Recognition of a PadR domain by a helical minibinder

A protein surface that mixes aliphatic, aromatic and charged side chains poses a problem of both shape and solvation: a partner must follow its contours and make up for the water it displaces. Here that surface is a largely helical site on a bacterial protein, the transcription regulator PadR N-terminal domain-containing protein. The binder has 73 residues and three helices.

Target sequence: MTFQLGSALLDACVLATLHKEDTYGYRLTQEVKVVMSVSESTLYPVLRRLMREGYLETYDQQHMGRNRRYYRLTDAGRNKYREYVEEWKAFSTKISGILEGGKEHEEG

Starting binder sequence: SPLSPEERAEKEMLVQFLRFLRDKKRRGRAEGGEAAEGAEQMVQVMLGAIVAAILEFANDPEVMRAFREVFNA

A model of the two together, with the target as the first chain:
């Protein structure tokens, strides 16, 4: 369970970061490390897995004389991002009454 | 029953992460506008990724307090 939680958090963090803007490897790594206290040796396998599963792709772009490898979401990656949002919305609706921060109305 | 060492580690990670999300949401609201919307969207995605973990610890008062703070932030 512990390793499963960490993997889900890294996946979601990468997807959320790239949903806002394509970015290159160094910057992506720094943004993820701000969110999660993880090593680079943990992050790069996650990026490779997400690419292998079809959620990410890369392209090279020259910027100020340097060739940088950018990551971006594929269509499947954007769909996965939306799945997380929808799972949260469904969960949030069901638990609002339980948290007593509000009432949840559900018609069976 | 007491948490196993693995469950305890997972709980601590979850609590810390929920507090991070609370702070991100609060910071976005303080900035307002697009920053508030961006923070809300990121928090929703991250919560969606950990729904199962939140449910696993639904009986844990520390986890539920941290979660409520994100929800109400």
């Amino acid at each position: 369970m512990t390793f499963q939680l960490g993997s889900a958090l890294l996946d979601a963090c990468v997807l959320a970061t790239l949903h806002k803007e394509d970015t290159y490897g160094y910057r992506l790594t720094q943004e993820v490390k701000v969110v999660m206290s993880v090593s680079e040796s943990t992050l790069y396998p996650v990026l490779r897995r997400l690419m292998r599963e079809g959620y990410l792709e890369t392209y090279d772009q020259q910027h100020m004389g340097r060739n940088r490898r950018y990551y971006r979401l594929t269509d499947a990656g954007r769909n996965k991002y939306r799945e997380y949002v929808e799972e949260w919305k469904a969960f949030s609706t069901k638990i609002s009454g339980i948290l007593e921060g509000g009432k949840e109305h559900e018609e069976g | 029953s007491p948490l196993s060492p693995e469950e305890r580690a997972e709980k601590e990670m979850l609590v810390q992460f929920l507090r991070f999300l609370r702070d991100k949401k609060r910071r976005g609201r303080a900035e307002g506008g697009e920053a508030a919307e961006g923070a809300e969207q990121m928090v929703q995605v991250m919560l969606g990724a950990i729904v199962a973990a939140i449910l696993e610890f639904a009986n844990d008062p520390e986890v539920m307090r941290a979660f409520r703070e994100v929800f109400n932030a």

All structures and binding effects described here are computed rather than measured, and they may be mistaken. Each round mutates the working design, meaning the best binder so far, and is judged against it. The first working design is the starting binder, which cannot be placed on the target with confidence.

Round 1. Phe20→Asn + Val45→Ala is predicted to be unfavorable for binding the target. Both mutations remove nonpolar surface, from the binder's first and second helices respectively. Neither design has a reliable pose, so the loss cannot be traced to a contact, and the pair is dropped.

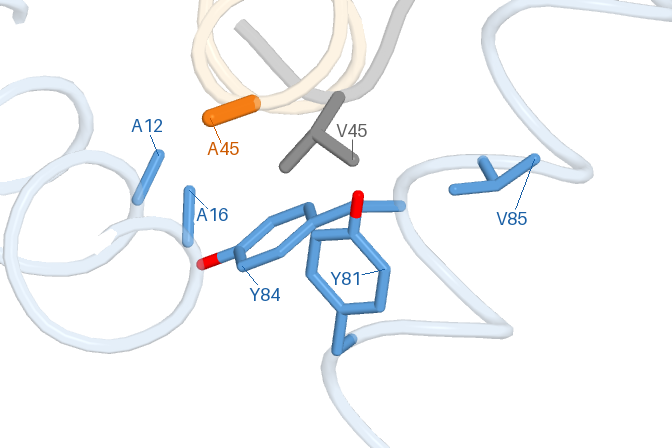
Binder Val45→Ala with target Ala12, Ala16, Tyr81 and Tyr84, the old side chain in gray, the new one in orange and the target residues in blue. Each close-up shows one of several predicted models, with close polar atoms joined by dashes; the text goes by what most predictions agree on, which may be fewer bonds.

Round 2. Adding Glu10→Asn + Phe71→Asn to the binder should make modelled binding weaker. The first helix loses a charge, and the third trades an aromatic ring for a small amide. Either could be responsible, and no dependable contacts distinguish them. The starting binder stays.

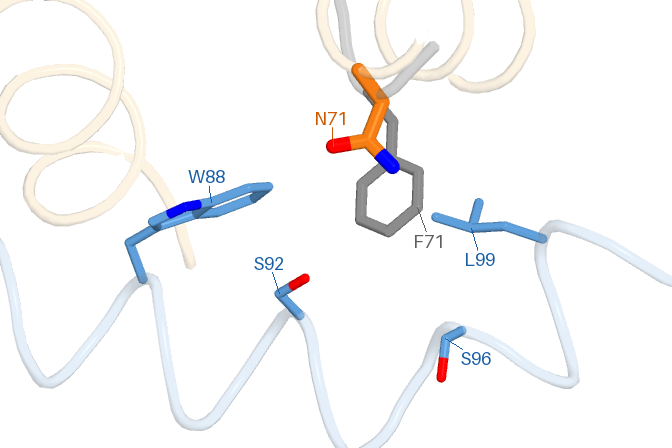
Binder Phe71→Asn with target Trp88, Ser92, Ser96 and Leu99.

Round 3. Think of Glu10→Tyr as a downgrade to predicted binding. A bulky phenol replaces a carboxylate on the first helix, but the placement on the target is too uncertain to show why this hurts. The binder keeps Glu10.

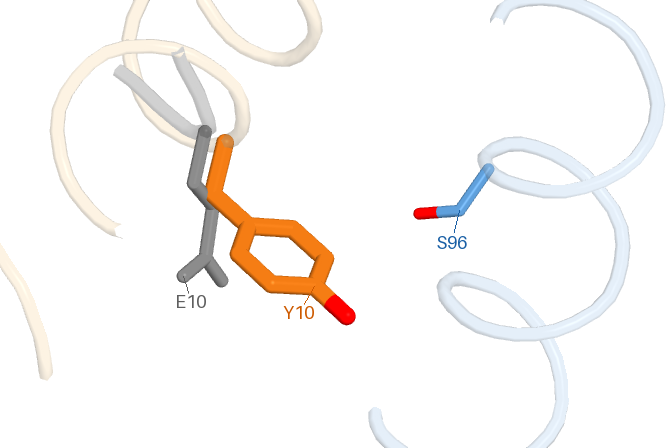
Binder Glu10→Tyr with target Ser96, the old binder superimposed on the new pose.

Round 4. For the binder carrying Glu10→Thr + Met42→Gln, computed association with the target is on par with the working design. Neutral polar groups replace an acid on the first helix and a thioether on the second. The pose remains unresolved, and neither mutation is kept.

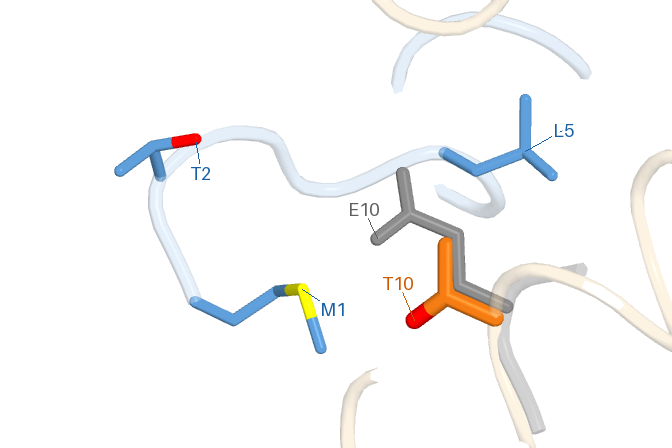
Binder Glu10→Thr with target Met1, Thr2 and Leu5.

Round 5. The thing to know about Leu14→Lys is that it is expected to weaken the interaction with the target. A charge in place of a hydrocarbon on the first helix may disturb nonpolar packing, within the binder or against the target, though no trustworthy pose confirms this. Leucine stays.

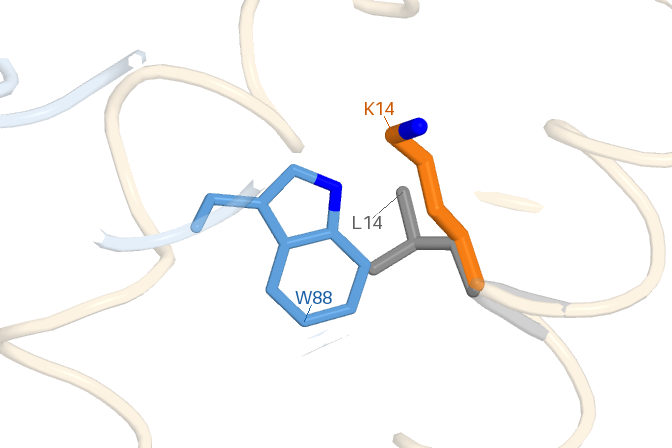
Binder Leu14→Lys with target Trp88, the old binder superimposed on the new pose.

Round 6. The modelled complex with the binder bearing Ile50→Lys + Val51→Met is likely looser than with the working design. Adjacent branched residues on the second helix become longer and more flexible, and one gains a charge. Burying that charge would be costly, but the geometry is unsettled and the two effects are not separated. Both mutations are discarded.

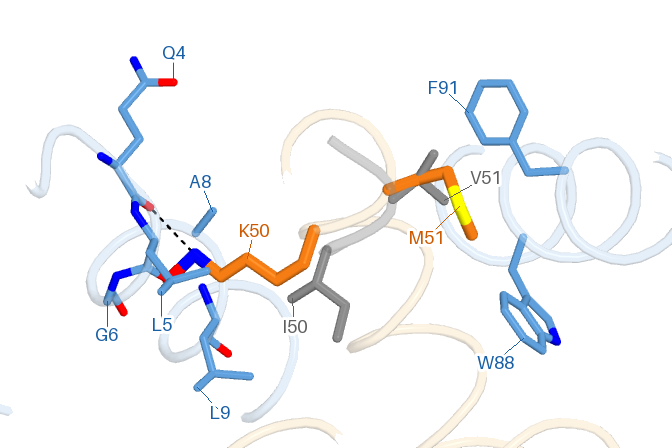
Binder Ile50→Lys + Val51→Met with target Leu5, Leu9, Trp88 and Phe91.

Round 7. Gln44→Phe + Leu47→Tyr is computed to be unfavorable for binding. Two aromatic rings arrive about a turn apart on the second helix. Crowding is plausible, although there are no firm contacts to test the idea against. The starting binder remains the working design.

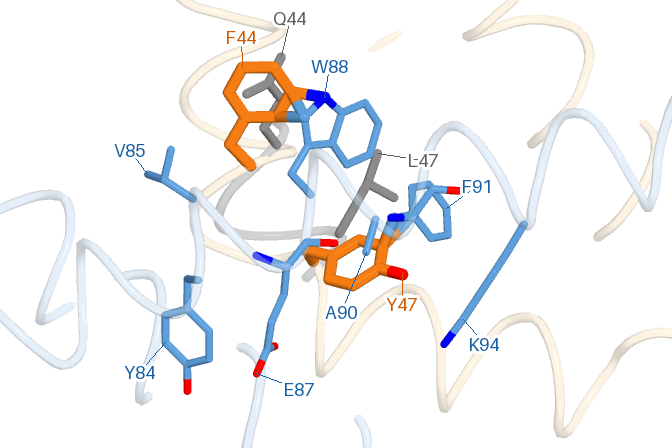
Binder Gln44→Phe + Leu47→Tyr with target Tyr84, Glu87, Trp88 and Phe91.

Round 8. Adding Gly38→Glu + Phe71→Leu should make predicted binding much tighter. The binder now takes a well-defined position, with Leu71 on its third helix resting against target Trp88 and Leu99, and Glu38 on its second helix just reaching target Lys20. Leucine may fit that nonpolar patch better than a rigid ring, while replacing glycine may steady the helix. Their shares of the gain are unknown, and both enter the working design.

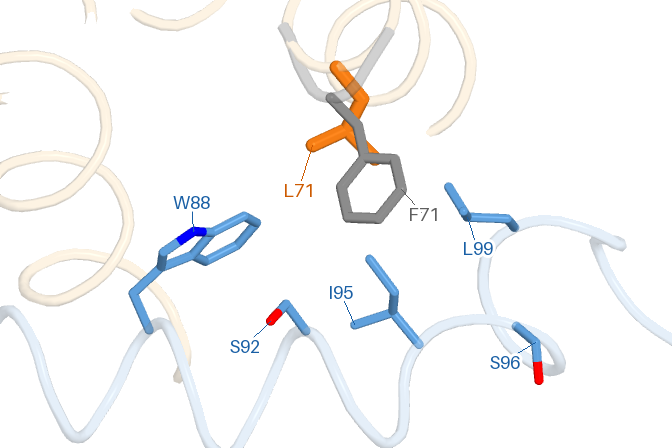
Binder Phe71→Leu with target Trp88, Ile95 and Leu99.

Round 9. Think of Leu47→Trp as a severe downgrade to modelled binding. Leu47, on the binder's second helix, lies against target Trp88, and with tryptophan in its place the binder no longer has a reliable pose. The space probably cannot take a large ring, a reading consistent with the tyrosine of round 7. Leucine is retained.

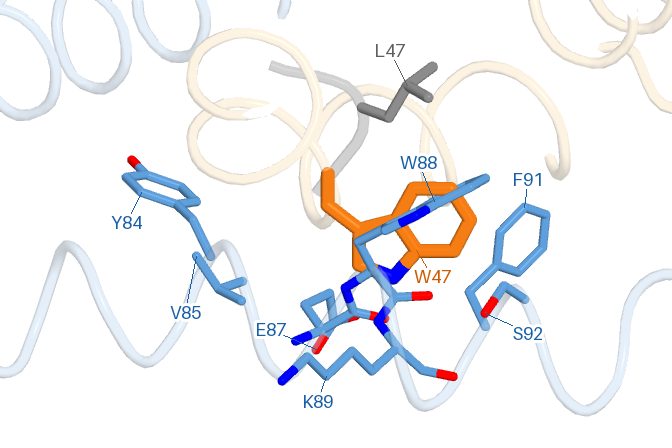
Binder Leu47→Trp with target Tyr84, Trp88 and Phe91, the variant superimposed on the earlier design's pose.

Round 10. For the binder carrying Phe17→Val + Phe20→Asn, predicted association is strongly favored over the working design. On the binder's first helix, Phe17 meets target Leu9 and Val35, while Phe20 meets target Val34 and Val35. The smaller valine keeps only the Leu9 contact. The asparagine stays against Val35 and forms a hydrogen bond to its backbone. Elsewhere, binder Met13, Leu21 and Glu38 settle against target Leu9, Val35 and Lys20 respectively, suggesting that shedding the rings allows a closer approach. Both mutations are kept. The same asparagine appears in round 1, so the loss there may reflect Val45→Ala or the different background.

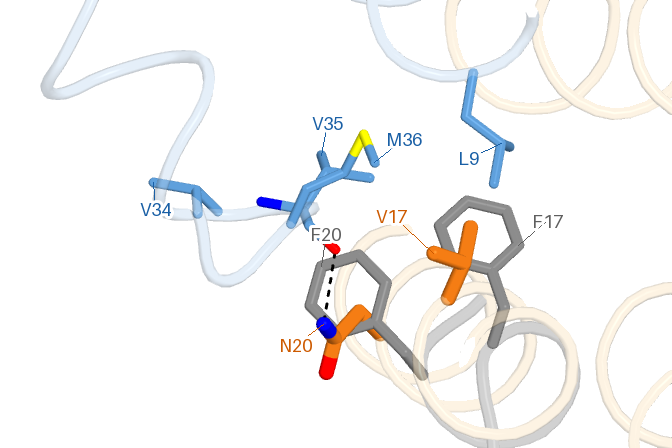
Binder Phe17→Val + Phe20→Asn with target Leu9, Val34, Val35 and Met36.

Round 11. The thing to know about Met13→Ile + Ala53→Val is that it weakens the computed interaction. Met13 on the binder's first helix spans target Leu5, Gly6 and Leu9, whereas isoleucine reaches only Leu5. On the second helix, position 53 switches from target Phe3 to Leu5, and binder Met46 gains target Met36. Losing methionine's reach may explain the cost, but the added bulk of valine could also contribute. Neither is adopted.

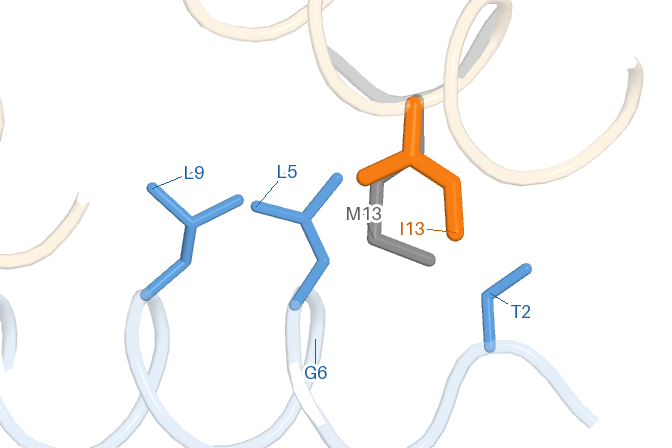
Binder Met13→Ile with target Thr2, Leu5, Gly6 and Leu9.

Round 12. The complex with the binder bearing Gln44→Tyr + Met46→Trp is predicted to be far looser than with the working design. On the binder's second helix, Gln44 leans on target Trp88, and Met46 fits among target Leu9, Ala12 and Cys13. The variant has no dependable placement. Rigid rings probably cannot follow the surface as these flexible chains do, though either mutation might dominate. The pair is dropped.

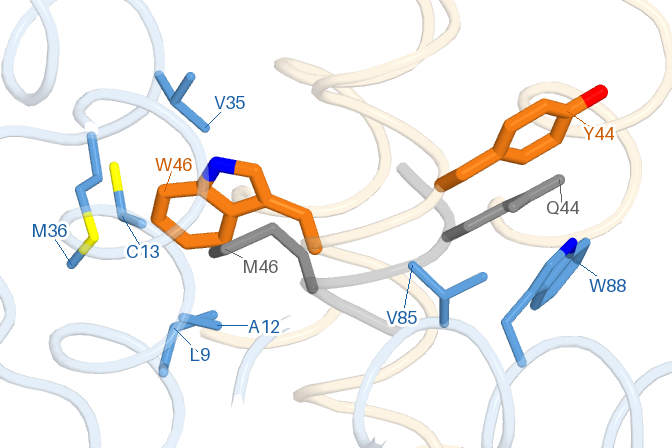
Binder Gln44→Tyr + Met46→Trp with target Leu9, Ala12, Cys13 and Trp88.

Round 13. Leu21→Trp + Gly48→Ile is expected to be highly unfavorable for binding. Leu21 on the binder's first helix contacts target Val35, and Gly48 on its second grazes target Tyr84, Glu87 and Trp88. With both enlarged, the pose becomes uncertain. A branched side chain in place of glycine could wedge the partners apart, and the indole could do likewise. The working design is unchanged.

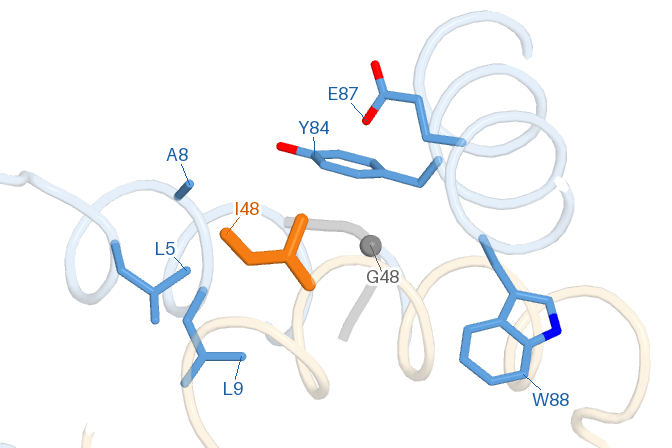
Binder Gly48→Ile with target Ala8, Tyr84, Glu87 and Trp88.

Round 14. Adding Glu38→His + Ala52→Pro should make computed binding tighter. Both lie on the second helix. Histidine keeps the contact with target Lys20, so a negative charge appears unnecessary there. Proline rests against target Phe3, which alanine only brushes, and binder Met46 gains target Val35. Proline usually strains a helix, but a local adjustment may suit this surface. Both are carried forward, with neither singled out as the cause.

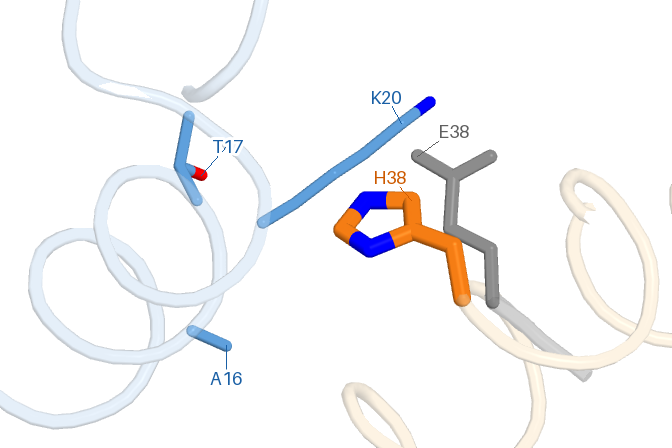
Binder Glu38→His with target Ala16, Thr17 and Lys20.

Round 15. Think of Ile50→Gln as a large downgrade to predicted binding. Ile50 on the binder's second helix contacts target Leu5 and Leu9, and glutamine retains only Leu9. An amide beside these leucines probably gives up water without finding a hydrogen-bond partner, as the lysine of round 6 may also do. The mutation is set aside.

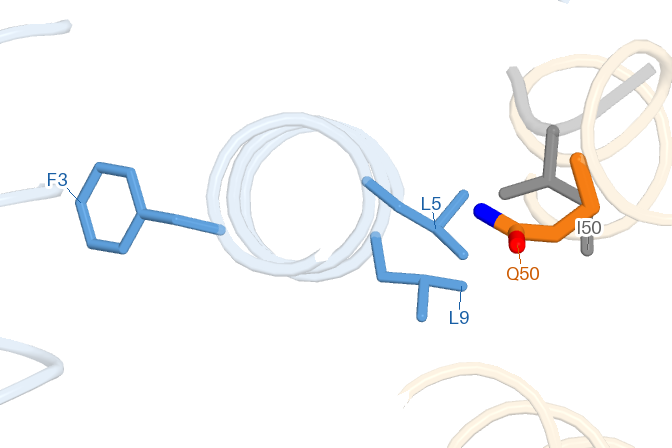
Binder Ile50→Gln with target Phe3, Leu5 and Leu9.

Round 16. For the binder carrying Ile50→Ala, modelled association is favored over the working design. Alanine gives up target Leu5 and only skims Leu9, but the neighboring contacts shift: binder Met42 gains target Val35 as binder Met46 loses it, and binder Ala49 gains target Ala8. A small nonpolar residue may let the second helix seat better without the desolvation cost of glutamine or lysine. Alanine joins the working design.

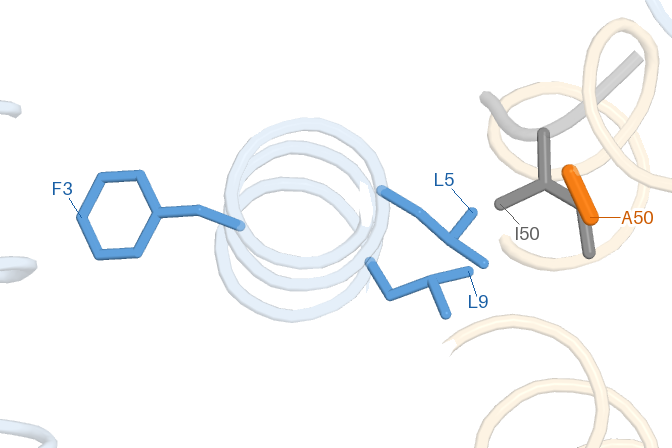
Binder Ile50→Ala with target Phe3, Leu5 and Leu9.

Round 17. The thing to know about Ala9→Gln + Ala49→Ile is that it greatly weakens the predicted interaction. Position 9 on the binder's first helix makes no lasting target contact in either form. On the second helix, isoleucine keeps alanine's contacts with target Ala8 and Tyr84 and adds target Leu9. However, binder Met13 loses that same leucine, and binder Ile54 loses target Phe91. The larger residue may prop the interface open, though it is not tested alone. Both alanines stay.

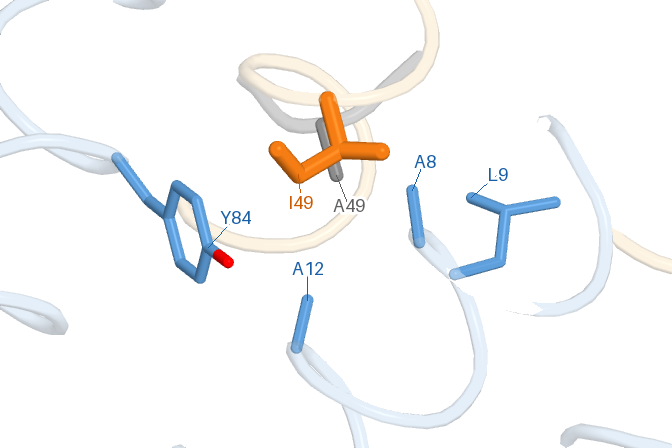
Binder Ala49→Ile with target Ala8, Leu9, Ala12 and Tyr84.

Round 18. The computed complex with the binder bearing Glu10→Ala + Arg68→Tyr is likely about as tight as with the working design. On the first helix, alanine meets target Thr2 in place of glutamate's glancing contacts with target Met1 and Leu5. On the third, arginine's faint contact with target Leu99 disappears, and tyrosine finds no steady partner. Both positions seem peripheral, and the pair is not kept.

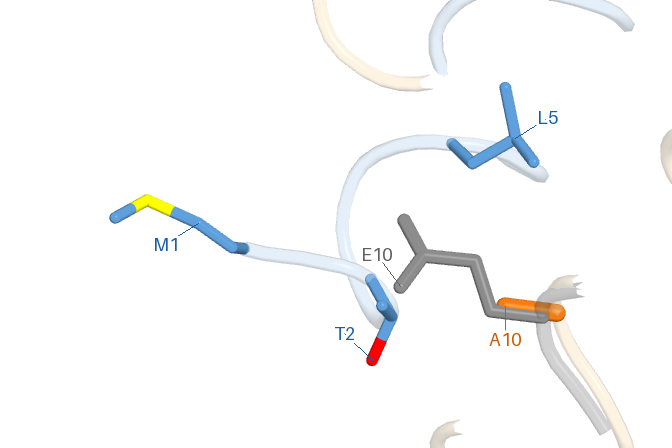
Binder Glu10→Ala with target Met1, Thr2 and Leu5.

Round 19. Leu14→Phe + Leu47→Ile has essentially no predicted effect on binding. On the first helix, phenylalanine lies against target Leu5, which leucine scarcely reaches. On the second, isoleucine preserves the contact with target Trp88. Target Val35 passes from binder Met42 to Met46, while binder Met13 loses target Gly6 and binder Phe67 loses target Trp88. Gains and losses may cancel, and the working design stands.

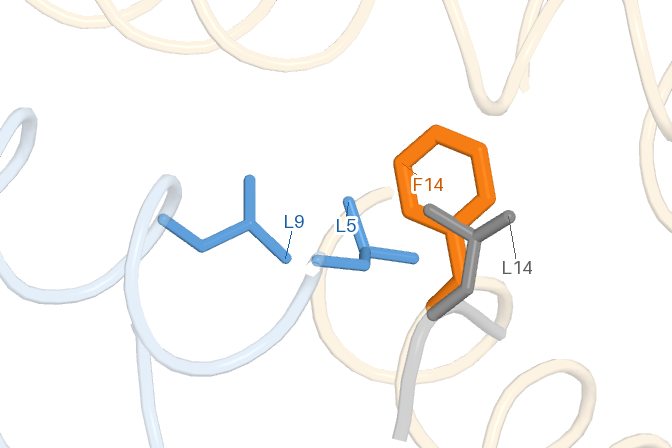
Binder Leu14→Phe with target Leu5 and Leu9.

The best design of the series is the one from round 16, which differs from the start by Phe17→Val + Phe20→Asn + Gly38→His + Ile50→Ala + Ala52→Pro + Phe71→Leu. It is predicted to bind far better than the starting binder, and its interface is modelled with confidence.

Final binder sequence: SPLSPEERAEKEMLVQVLRNLRDKKRRGRAEGGEAAEHAEQMVQVMLGAAVPAILEFANDPEVMRAFREVLNA

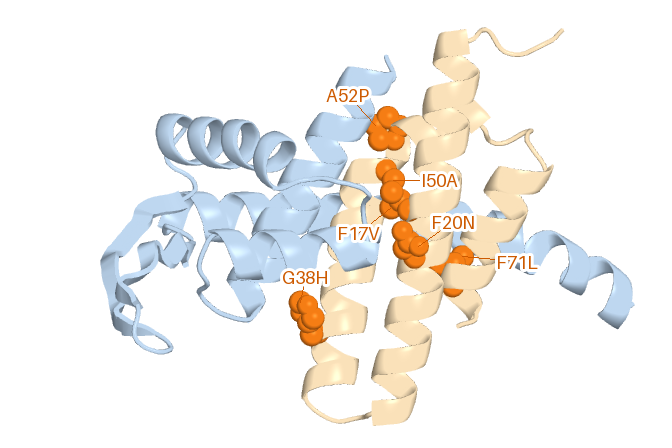
The whole final complex, with the target in pale blue, the binder in pale orange and the side chains that differ from the start as orange spheres.

For this target, the predictions favor a close, mostly nonpolar fit centered on the binder's second helix. There Met42, Val45, Met46 and Ala49 together cover target Ala8, Leu9, Ala12, Cys13 and Ala16, and extend to target Val35, Met36, Tyr81 and Tyr84. Binder Gln44, Leu47, Phe67 and Leu71 gather around target Trp88, while binder Val51, Ile54 and Leu55 meet target Phe91. Single mutations support alanine at binder position 50 and leucine over tryptophan at 47.

On the less direct evidence of paired mutations, the predictions also favor a binder with flexible methionine at 13, compact valine at 17, asparagine at 20 to bond with the backbone of target Val35, histidine at 38 together with proline at 52, and leucine at 71. They disfavor lysine at 14, tyrosine at 10, polar or charged groups at 50 and large rings at 47, and they cast doubt on added bulk at 21, 44, 46, 48 and 49. Overall, they favor side chains modest enough to let the binder's helices lie close to the target.